Mutating a minibinder against an S1 motif protein

The target is an S1 motif domain-containing protein from Acidimicrobiales, possibly a single domain of it.

Target sequence: MVEGTVVRVDKDEVLLDIGYKSEGVIPPRELPIRNGVDPSEIFAVGEKIEAVVLQREDKEGRLVLSKKRAQYERAWGGNRGDQRG

Starting binder, 82 residues: SPDEREVRALFRELRRLVRQLVRAGDNKRAIKRLLYKIVRPINRIKRIGSPRDRRKAERLQNALVRVARFGDVEGLHRAVNQ

Predicted structure:
């Protein structure tokens, strides 16, 4: 789980600066929005959001990130079976 | 120091870019391009700036969100000139 700043919101993807050498990208399937919804209705440049790294680098040297996975991990605690008395 | 010199240059660039943003009016393509250009110097200052400079960069980032969500360009213009 990493935190990043939204640097650009496009129709298809959201770019984040996560403090790494290159920007990370959230592809459309990894945004928690329904088909047809413009990501700019949900995300804004300058906004801090959390994401999970799916892939270290794509063809352009960017990290591939997931907001869907980050929300799932937040909602479910992310650590199944860690129950001790 | 080299970082202080870079931060000063980044604030100068931010003021220049925000002036361009004010002049862009309702040109949506220009605004989108300028927001991308503006957010990057802010992030750089947050990485290399002094605690005081980083706090100003955080305030600018919050103002930038208000531009992106509500079109409050004048708020960002005021913040960058403080």
């Amino acid at each position: 789980m990493v935190e990043g700043t939204v640097v650009r919101v496009d129709k298809d993807e959201v770019l984040l600066d996560i403090g790494y050498k290159s920007e990370g990208v959230i592809p459309p399937r990894e945004l928690p929005i329904r088909n047809g919804v413009d990501p700019s209705e949900i995300f804004a440049v300058g906004e801090k959001i959390e994401a999970v790294v799916l892939q270290r680098e794509d063809k352009e040297g960017r990290l591939v990130l997931s907001k869907k996975r980050a929300q799932y991990e937040r909602a479910w605690g992310g650590n199944r079976g860690d129950q001790r008395g | 120091s080299p970082d202080e010199r870079e931060v000063r240059a980044l604030f100068r660039e931010l003021r220049r870019l925000v002036r361009q943003l004010v002049r862009a009016g309702d040109n949506k393509r220009a605004i989108k391009r300028l927001l991308y250009k503006i957010v990057r110097p802010i992030n750089r200052i947050k990485r290399i700036g002094s605690p005081r400079d980083r706090r100003k960069a955080e305030r600018l980032q919050n103002a930038l969100v208000r531009v992106a969500r509500f079109g409050d360009v004048e708020g960002l213009h005021r913040a960058v000139n403080q």

Every structure here, and every gain or loss in binding, is computed rather than measured.

1. The starting design, our first parent, has no reliable placement on the target, so its Leu35 (helix 2) and Arg69 (helix 3) have no known partners. Is it true that Leu35Val/Arg69Ser would impair recognition? True, as predicted. The variant also lacks a dependable pose, leaving no contacts to explain the decline.

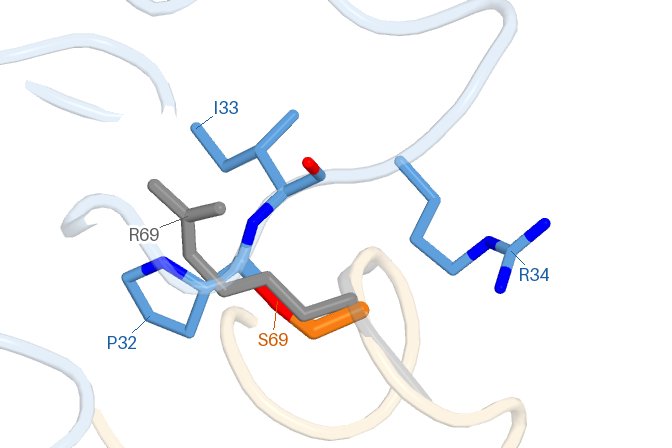
Arg69Ser near target Pro32, Ile33 and Arg34, with the parent overlaid on the variant's pose; in close-ups, old side chains are gray, new ones orange and target residues blue. The close-ups each come from a single predicted structure, whose polar contacts are dashed; the description keeps to bonds found in a majority of the models.

2. Suppose the same unplaced parent acquires Leu35Ala/Glu58Pro/Leu64Phe, the last two in helix 3. Which way would predicted binding move? Downward, with still no settled pose. Proline may disrupt the helix, but its effect cannot be separated from the others.

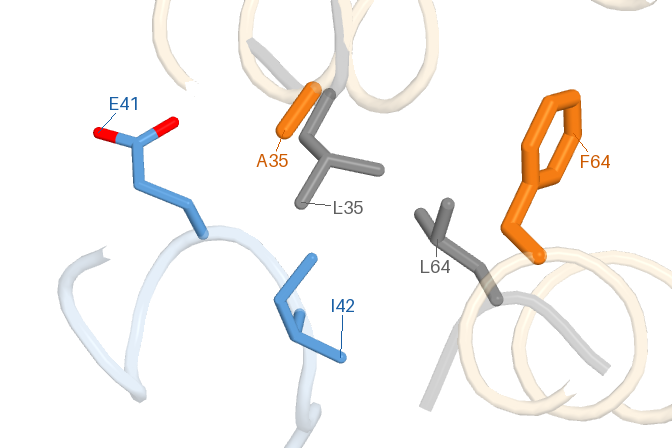
Leu64Phe and Leu35Ala with target Glu41 and Ile42, the parent overlaid on the variant's pose.

3. Glu13 in helix 1 and Asn43 in helix 2 likewise have no known partners. Should we expect Glu13Arg/Asn43Leu to leave binding intact or change it? The prediction is a large change for the better, and this variant becomes the parent. A defined pose appears, with binder helices 2 and 3 against the target's strands and neighboring loops. Leu43 packs against target Thr5 and Asp17, while Arg13 makes no lasting contact. Nonpolar packing by leucine is a plausible cause, though neither mutation is tested alone.

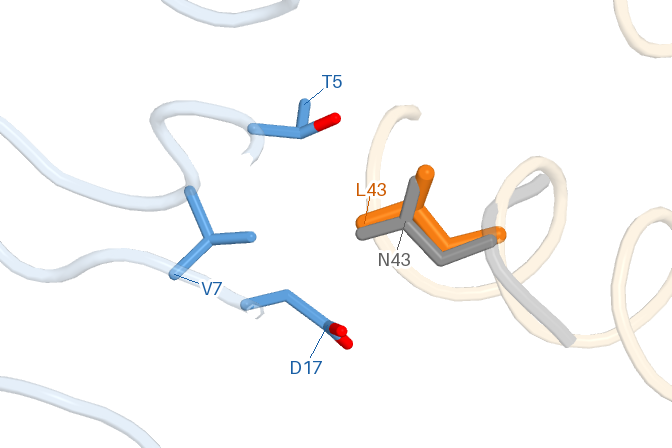
Asn43Leu with target Thr5, Val7 and Asp17.

4. In helix 3, Glu58 forms a salt bridge with target Lys48, and Leu64 grazes target Val45 and Gly46. Arg69 bridges to target Glu47, packs on Ala44 and hydrogen-bonds to the Ile42 backbone. Is there any predicted benefit from Glu58Arg/Leu64Phe/Arg69Ile? None; it is a severe liability, and the pose becomes uncertain. Arginine would face a like charge, while isoleucine cannot supply Arg69's polar bonds.

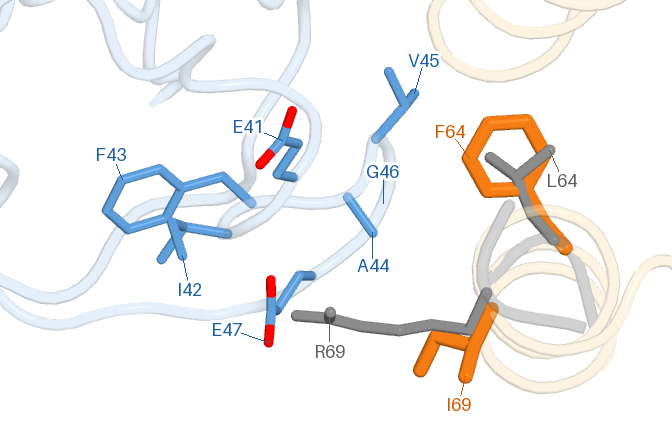
Arg69Ile and Leu64Phe with target residues Glu41 through Glu47, placed on the parent's pose.

5. In helix 2, Val39 rests on target Val7 and Val45. Lys32 only brushes target Val9 and Ser40, as Arg47 does target Gly19 and Tyr20. Would Lys32Phe/Val39Ala/Arg47His outcompete the parent? No, it is predicted to lose badly, with no trustworthy pose. Alanine may be too small to fill the space between the target's valines.

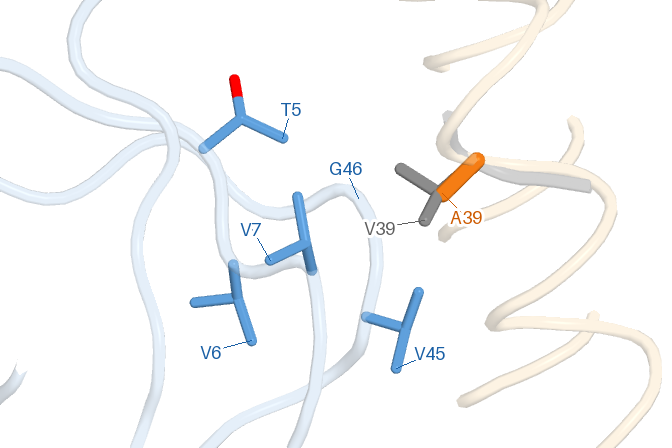
Val39Ala with target Thr5, Val7 and Val45, placed on the parent's pose.

6. Val39 and Leu43 provide packing, on target Val7/Val45 and Thr5/Asp17 respectively, while Glu58 pairs with target Lys48. Does Val39Leu/Leu43Ile/Glu58Arg make a better binder? No, a far worse one in the model, without a clear placement. The two nonpolar swaps look mild but alter side-chain shape; either they or the charge reversal could be responsible.

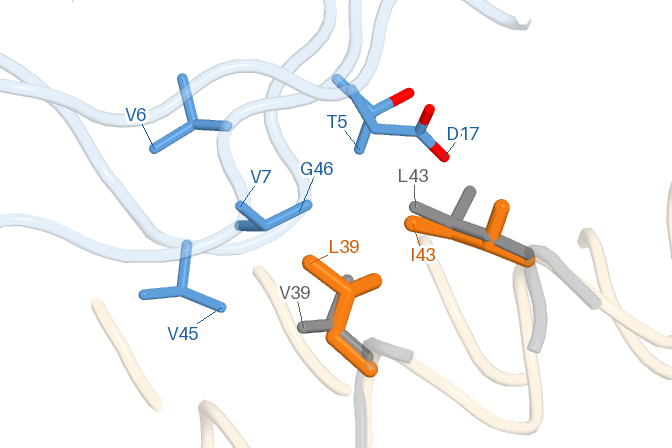
Val39Leu and Leu43Ile with target Thr5, Val7, Asp17 and Val45.

7. Gln61, in helix 3, hydrogen-bonds to target Thr5 and the backbone of Gly46, against which it also packs. Lys32 skims target Val9 and Ser40, and Arg69 holds target Ile42, Ala44 and Glu47. True or false: Lys32Pro/Gln61Asn/Arg69Leu would impair recognition? True, and severely, by prediction. No firm pose remains. Asparagine may fall short of glutamine's partners, leucine cannot form a salt bridge, and proline may distort helix 2.

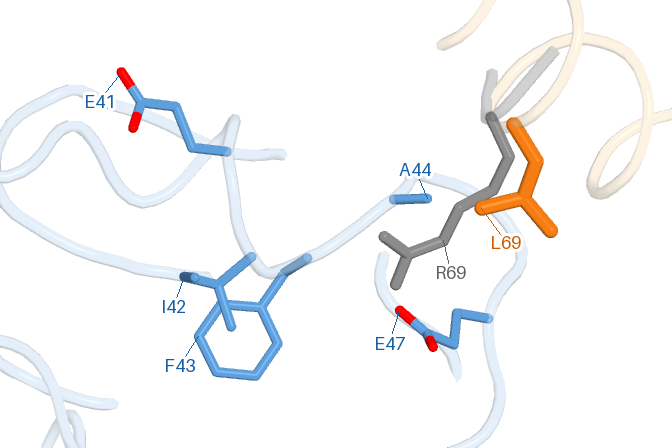
Arg69Leu with target Ile42, Ala44 and Glu47, placed on the parent's pose.

8. Arg40, in helix 2, lies on target Val7 and pairs with Glu23. Leu43 covers target Thr5 and Asp17, and Arg69 binds target Ile42, Ala44 and Glu47. If the parent took on Arg40Tyr/Leu43Tyr/Arg69Ile, where would binding go? Most likely far downward, and the model cannot place the variant reliably. Both arginines' charge pairing is removed, and the tyrosine rings may crowd the target's strands.

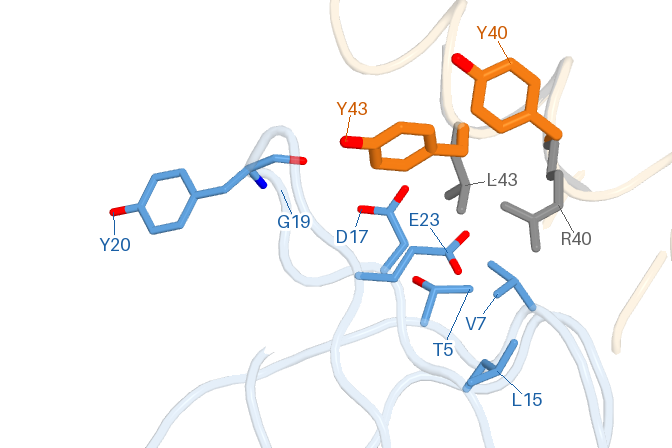
Leu43Tyr and Arg40Tyr with target Thr5, Val7, Asp17 and Glu23, placed on the parent's pose.

9. Leu43 packs on target Thr5 and Asp17, Glu58 reaches target Lys48, and Leu64 lightly meets target Val45 and Gly46. Should Leu43Met/Glu58Asp/Leu64Asn leave binding intact? No, it is expected to become much worse, with an unresolved pose. Aspartate keeps the charge but shortens the reach, methionine is more flexible than leucine, and asparagine puts a polar group beside a valine. Any of these might contribute.

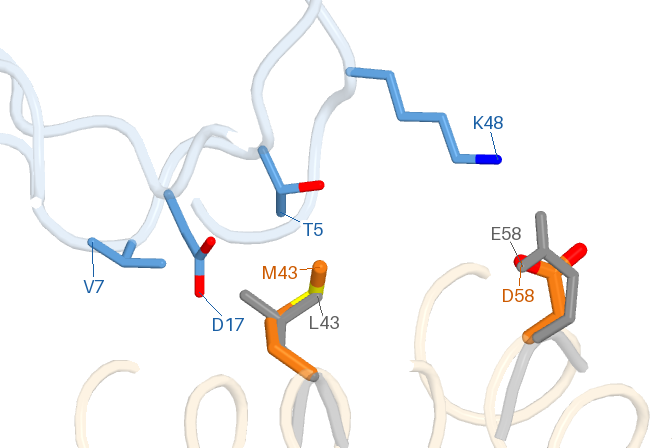
Leu43Met and Glu58Asp with target Thr5, Val7, Asp17 and Lys48.

10. Tyr36, in helix 2, packs on target Arg8 and Val45 and hydrogen-bonds to the Val9 backbone. Arg40 contacts target Val7 and Glu23. Would Tyr36Arg/Arg40Gly bring any benefit? None; the computed loss is large and the pose doubtful. The new arginine may be repelled by target Arg8, while glycine gives up a salt bridge and tends to loosen helices.

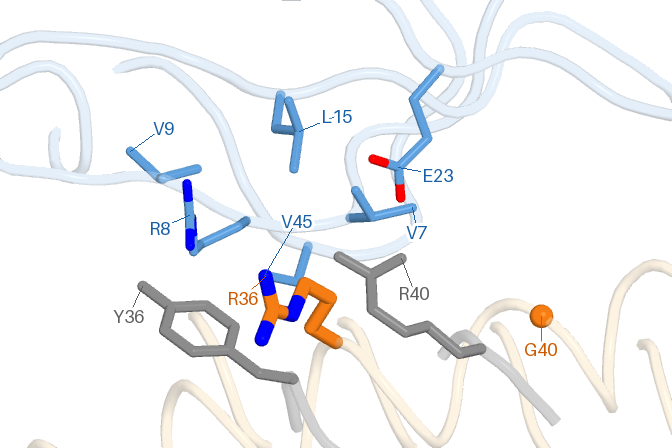
Tyr36Arg and Arg40Gly with target Val7, Arg8, Val9, Glu23 and Val45.

11. Arg40 engages target Val7 and Glu23, whereas Arg47 (near target Gly19 and Tyr20) and Leu64 (near target Val45 and Gly46) make only glancing contact. Could Arg40Trp/Arg47Met/Leu64Ser outcompete the parent? It is predicted to fall far behind, with no convincing placement. Like the tyrosine and glycine tried at position 40, tryptophan offers target Glu23 no positive charge, a possible shared cause.

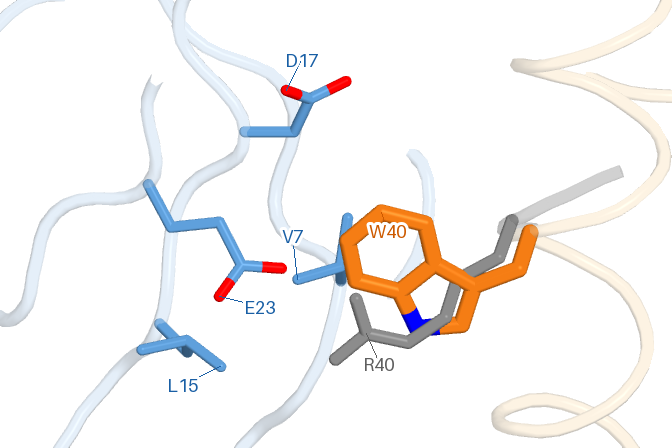
Arg40Trp with target Val7, Leu15, Asp17 and Glu23.

12. Asp26, in a binder loop, and His77, in helix 4, have no persistent target contacts; Arg40 has target Val7 and Glu23. Does Asp26Arg/Arg40Lys/His77Asn improve the binder? Yes, in the prediction, and it becomes the parent. Lys40 keeps the bridge to target Glu23 but leaves Val7, while Arg26 and Asn77 stay out of contact. Lys32 gains a salt bridge with target Asp10, and Tyr36 moves onto target Val7, giving up Val45 and the Val9 backbone. Position 40 apparently tolerates another positive side chain, although the gain belongs to the combination.

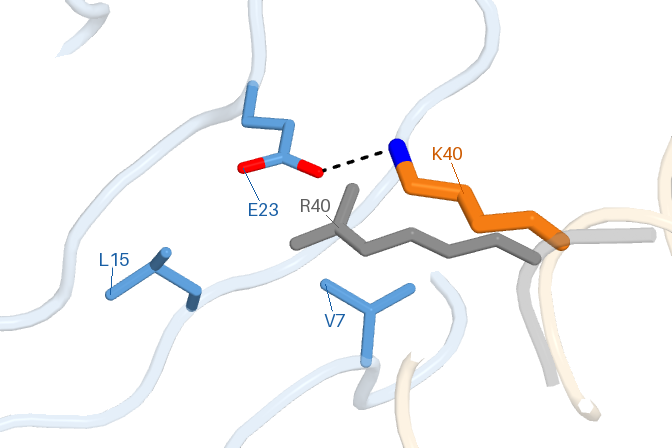
Arg40Lys with target Val7, Leu15 and Glu23.

13. Lys32 now pairs with target Asp10, Glu58 still pairs with target Lys48, and Arg47 grazes target Asp17. Is it true that Lys32Arg/Arg47Gln/Glu58Ile would weaken recognition? Yes, the model has it weakening. Arg32 merely skims target Val9 and Ser40, and Gln47 and Ile58 find no stable partners. Tyr36 returns to its earlier contacts, Lys40 picks up target Val7, and Leu35 leaves target Val45. The lost salt bridges probably outweigh any gains, even though Lys46 is no longer close to the like-charged target Lys48.

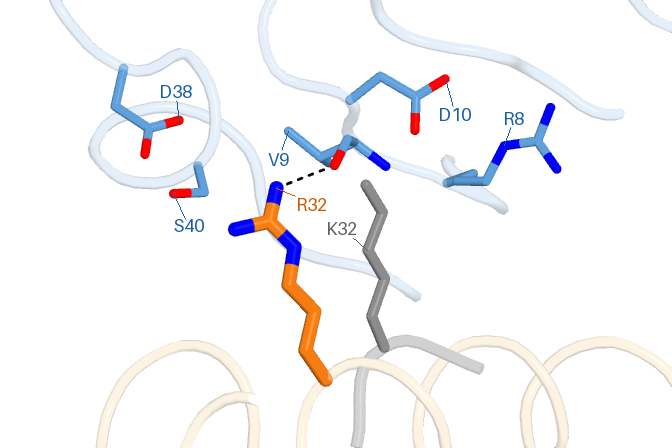
Lys32Arg with target Arg8, Val9, Asp10 and Ser40.

14. Val39 sits on target Val7 and Val45, and Leu43 on target Thr5 and Asp17. Were the parent to acquire Val39Trp/Leu43Asn, which way would binding shift? Sharply downward, by prediction, and the pose is no longer dependable. Restoring the original asparagine fits the idea that Leu43 matters, but an oversized tryptophan could explain the loss by itself.

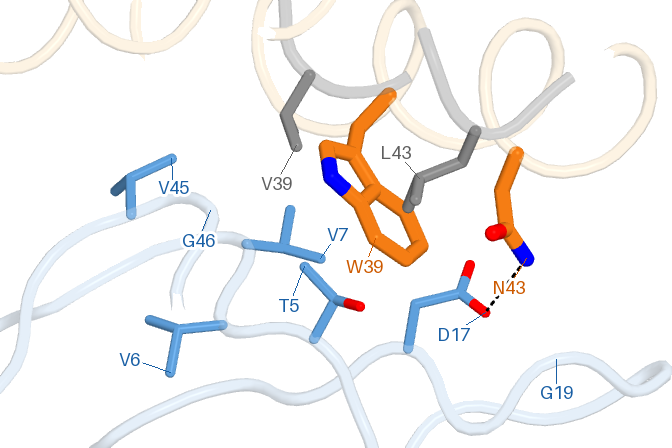
Val39Trp and Leu43Asn with target Thr5, Val7, Asp17 and Val45.

15. Besides Val39's packing on target Val7 and Val45, the parent has Arg47 brushing target Asp17 and Glu58 bridging to target Lys48. Should we expect Val39Phe/Arg47Trp/Glu58Leu to change binding? Yes, greatly for the worse in the model, which finds no secure pose. An aromatic ring may again be too bulky at position 39, and leucine cannot replace the acid at 58.

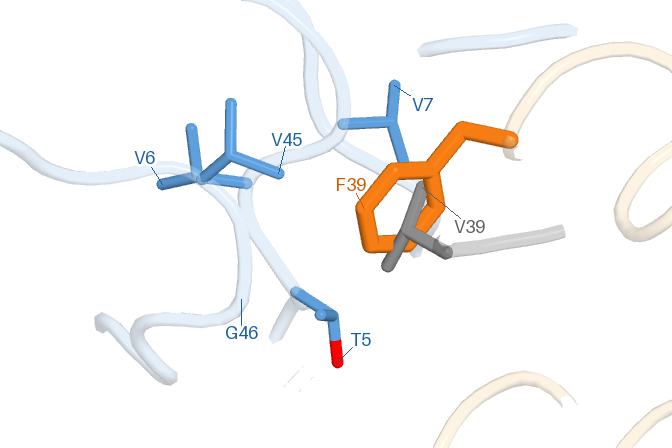
Val39Phe with target Thr5, Val7 and Val45.

16. Leu35 and Val39 both pack on target Val45, the latter also on Val7, while Arg69 grips target Ile42, Ala44 and Glu47. Is anything gained from Leu35Phe/Val39Glu/Arg69Ser? No, the predicted cost is heavy and the placement unclear. Burying glutamate between valines is likely unfavorable, and short, neutral serine cannot reproduce arginine's bonds.

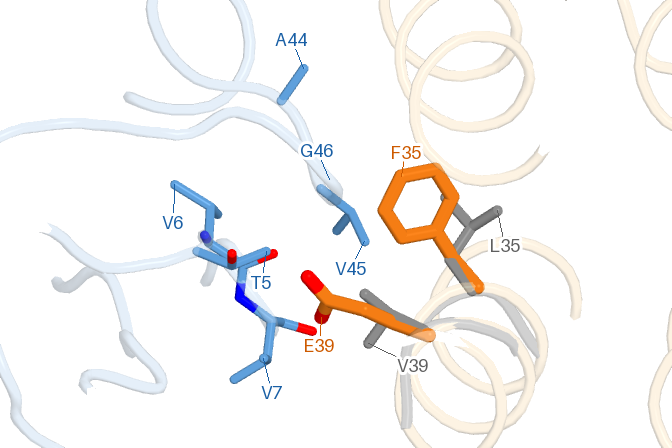
Val39Glu and Leu35Phe with target Val7, Ala44 and Val45, placed on the parent's pose.

17. Lys46, in helix 2, lies near the like-charged target Lys48, the partner of Glu58. Val65, in helix 3, packs on target Gly46 and Glu47. Would Lys46Met/Glu58Arg/Val65Thr beat the parent? No, it would plausibly lose, though a modelled pose survives. Met46 has no lasting contact, and Thr65 trades valine's packing for a hydrogen bond to the target Val45 backbone. Arg58 now sits near target Lys48, so the variant probably just relocates the repulsion while sacrificing a salt bridge.

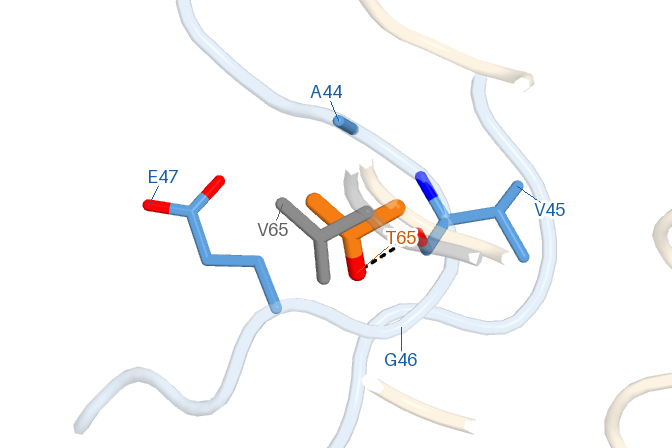
Val65Thr with target Ala44, Val45, Gly46 and Glu47.

18. Gln20 (helix 1) and Pro41 (helix 2) make no consistent target contact, and Ala68 (helix 3) rests on target Ala44. Does Gln20Glu/Pro41Ala/Ala68Ser yield a better binder? Yes, as computed, and it becomes the parent. Ser68 packs on target Ala44 and Val45 and hydrogen-bonds to the Val45 backbone. Tyr36 adds packing on target Glu23, Lys40 adds a bridge to target Asp17, and Val65 loses target Glu47. Glu20 and Ala41 remain out of contact. A small hydroxyl seems suited to this target loop, but removing proline may also steady helix 2.

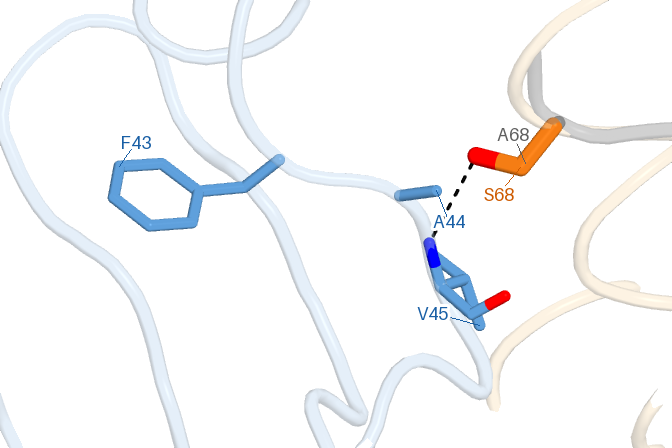
Ala68Ser with target Phe43, Ala44 and Val45.

19. Lys32 packs on target Arg8 and pairs with Asp10, Lys46 remains near target Lys48, and Ser68 lies against target Ala44 and Val45, bonding to the latter's backbone. True or false: Lys32Leu/Lys46Ala/Ser68Asp would impair recognition? True; the predicted drop is steep and no credible pose remains. Leucine forfeits a salt bridge and aspartate presses a charge against nonpolar residues, probably outweighing any relief from removing Lys46.

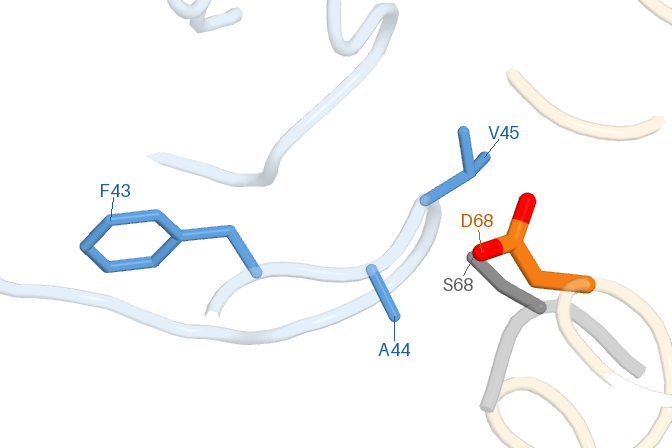
Ser68Asp with target Phe43, Ala44 and Val45.

The best design overall is variant 18, predicted to bind far better than the start and with a confidently modelled interface. It carries Glu13Arg/Gln20Glu/Asp26Arg/Arg40Lys/Pro41Ala/Asn43Leu/Ala68Ser/His77Asn.

Final sequence: SPDEREVRALFRRLRRLVRELVRAGRNKRAIKRLLYKIVKAILRIKRIGSPRDRRKAERLQNALVRVSRFGDVEGLNRAVNQ

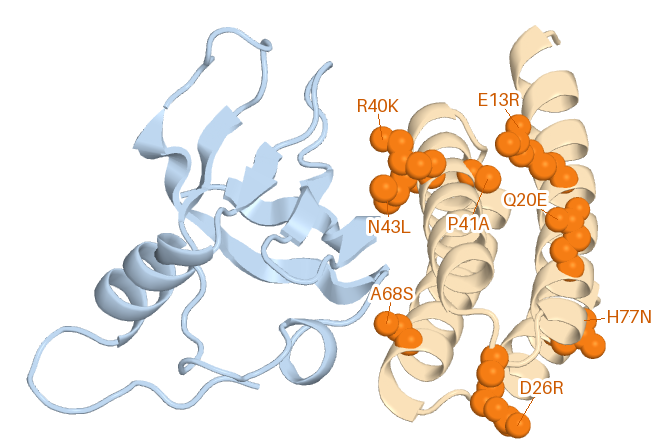
The final complex, with the target pale blue, the binder pale orange and side chains that differ from the start as orange spheres.

The predictions favor a nonpolar center flanked by matched charges, though every variant combines mutations and single-position preferences remain inferences. Binder Leu35, Tyr36, Val39 and Leu64 cover the patch formed by target Val7 and Val45, and Leu43 packs on target Thr5 and Asp17. Moderate size and the existing shapes appear best at 39 and 43. Along the target's Ala44 to Gly46 stretch, the models favor close packing by binder Val65 and backbone hydrogen bonds from Gln61 and the small Ser68.

Around this center, they favor positive binder side chains at 32 (lysine, for target Asp10), 40 (lysine, for target Asp17 and Glu23) and 69 (arginine, for target Glu47 and the Ile42 backbone), plus glutamate at 58 for target Lys48. They disfavor variants that remove or reverse these charges, put aromatic bulk at 39 or 43, or place an acid at 39 or 68. Binder Lys46 still sits near target Lys48, but it is replaced only alongside other changes, so the value of removing that charge remains unknown.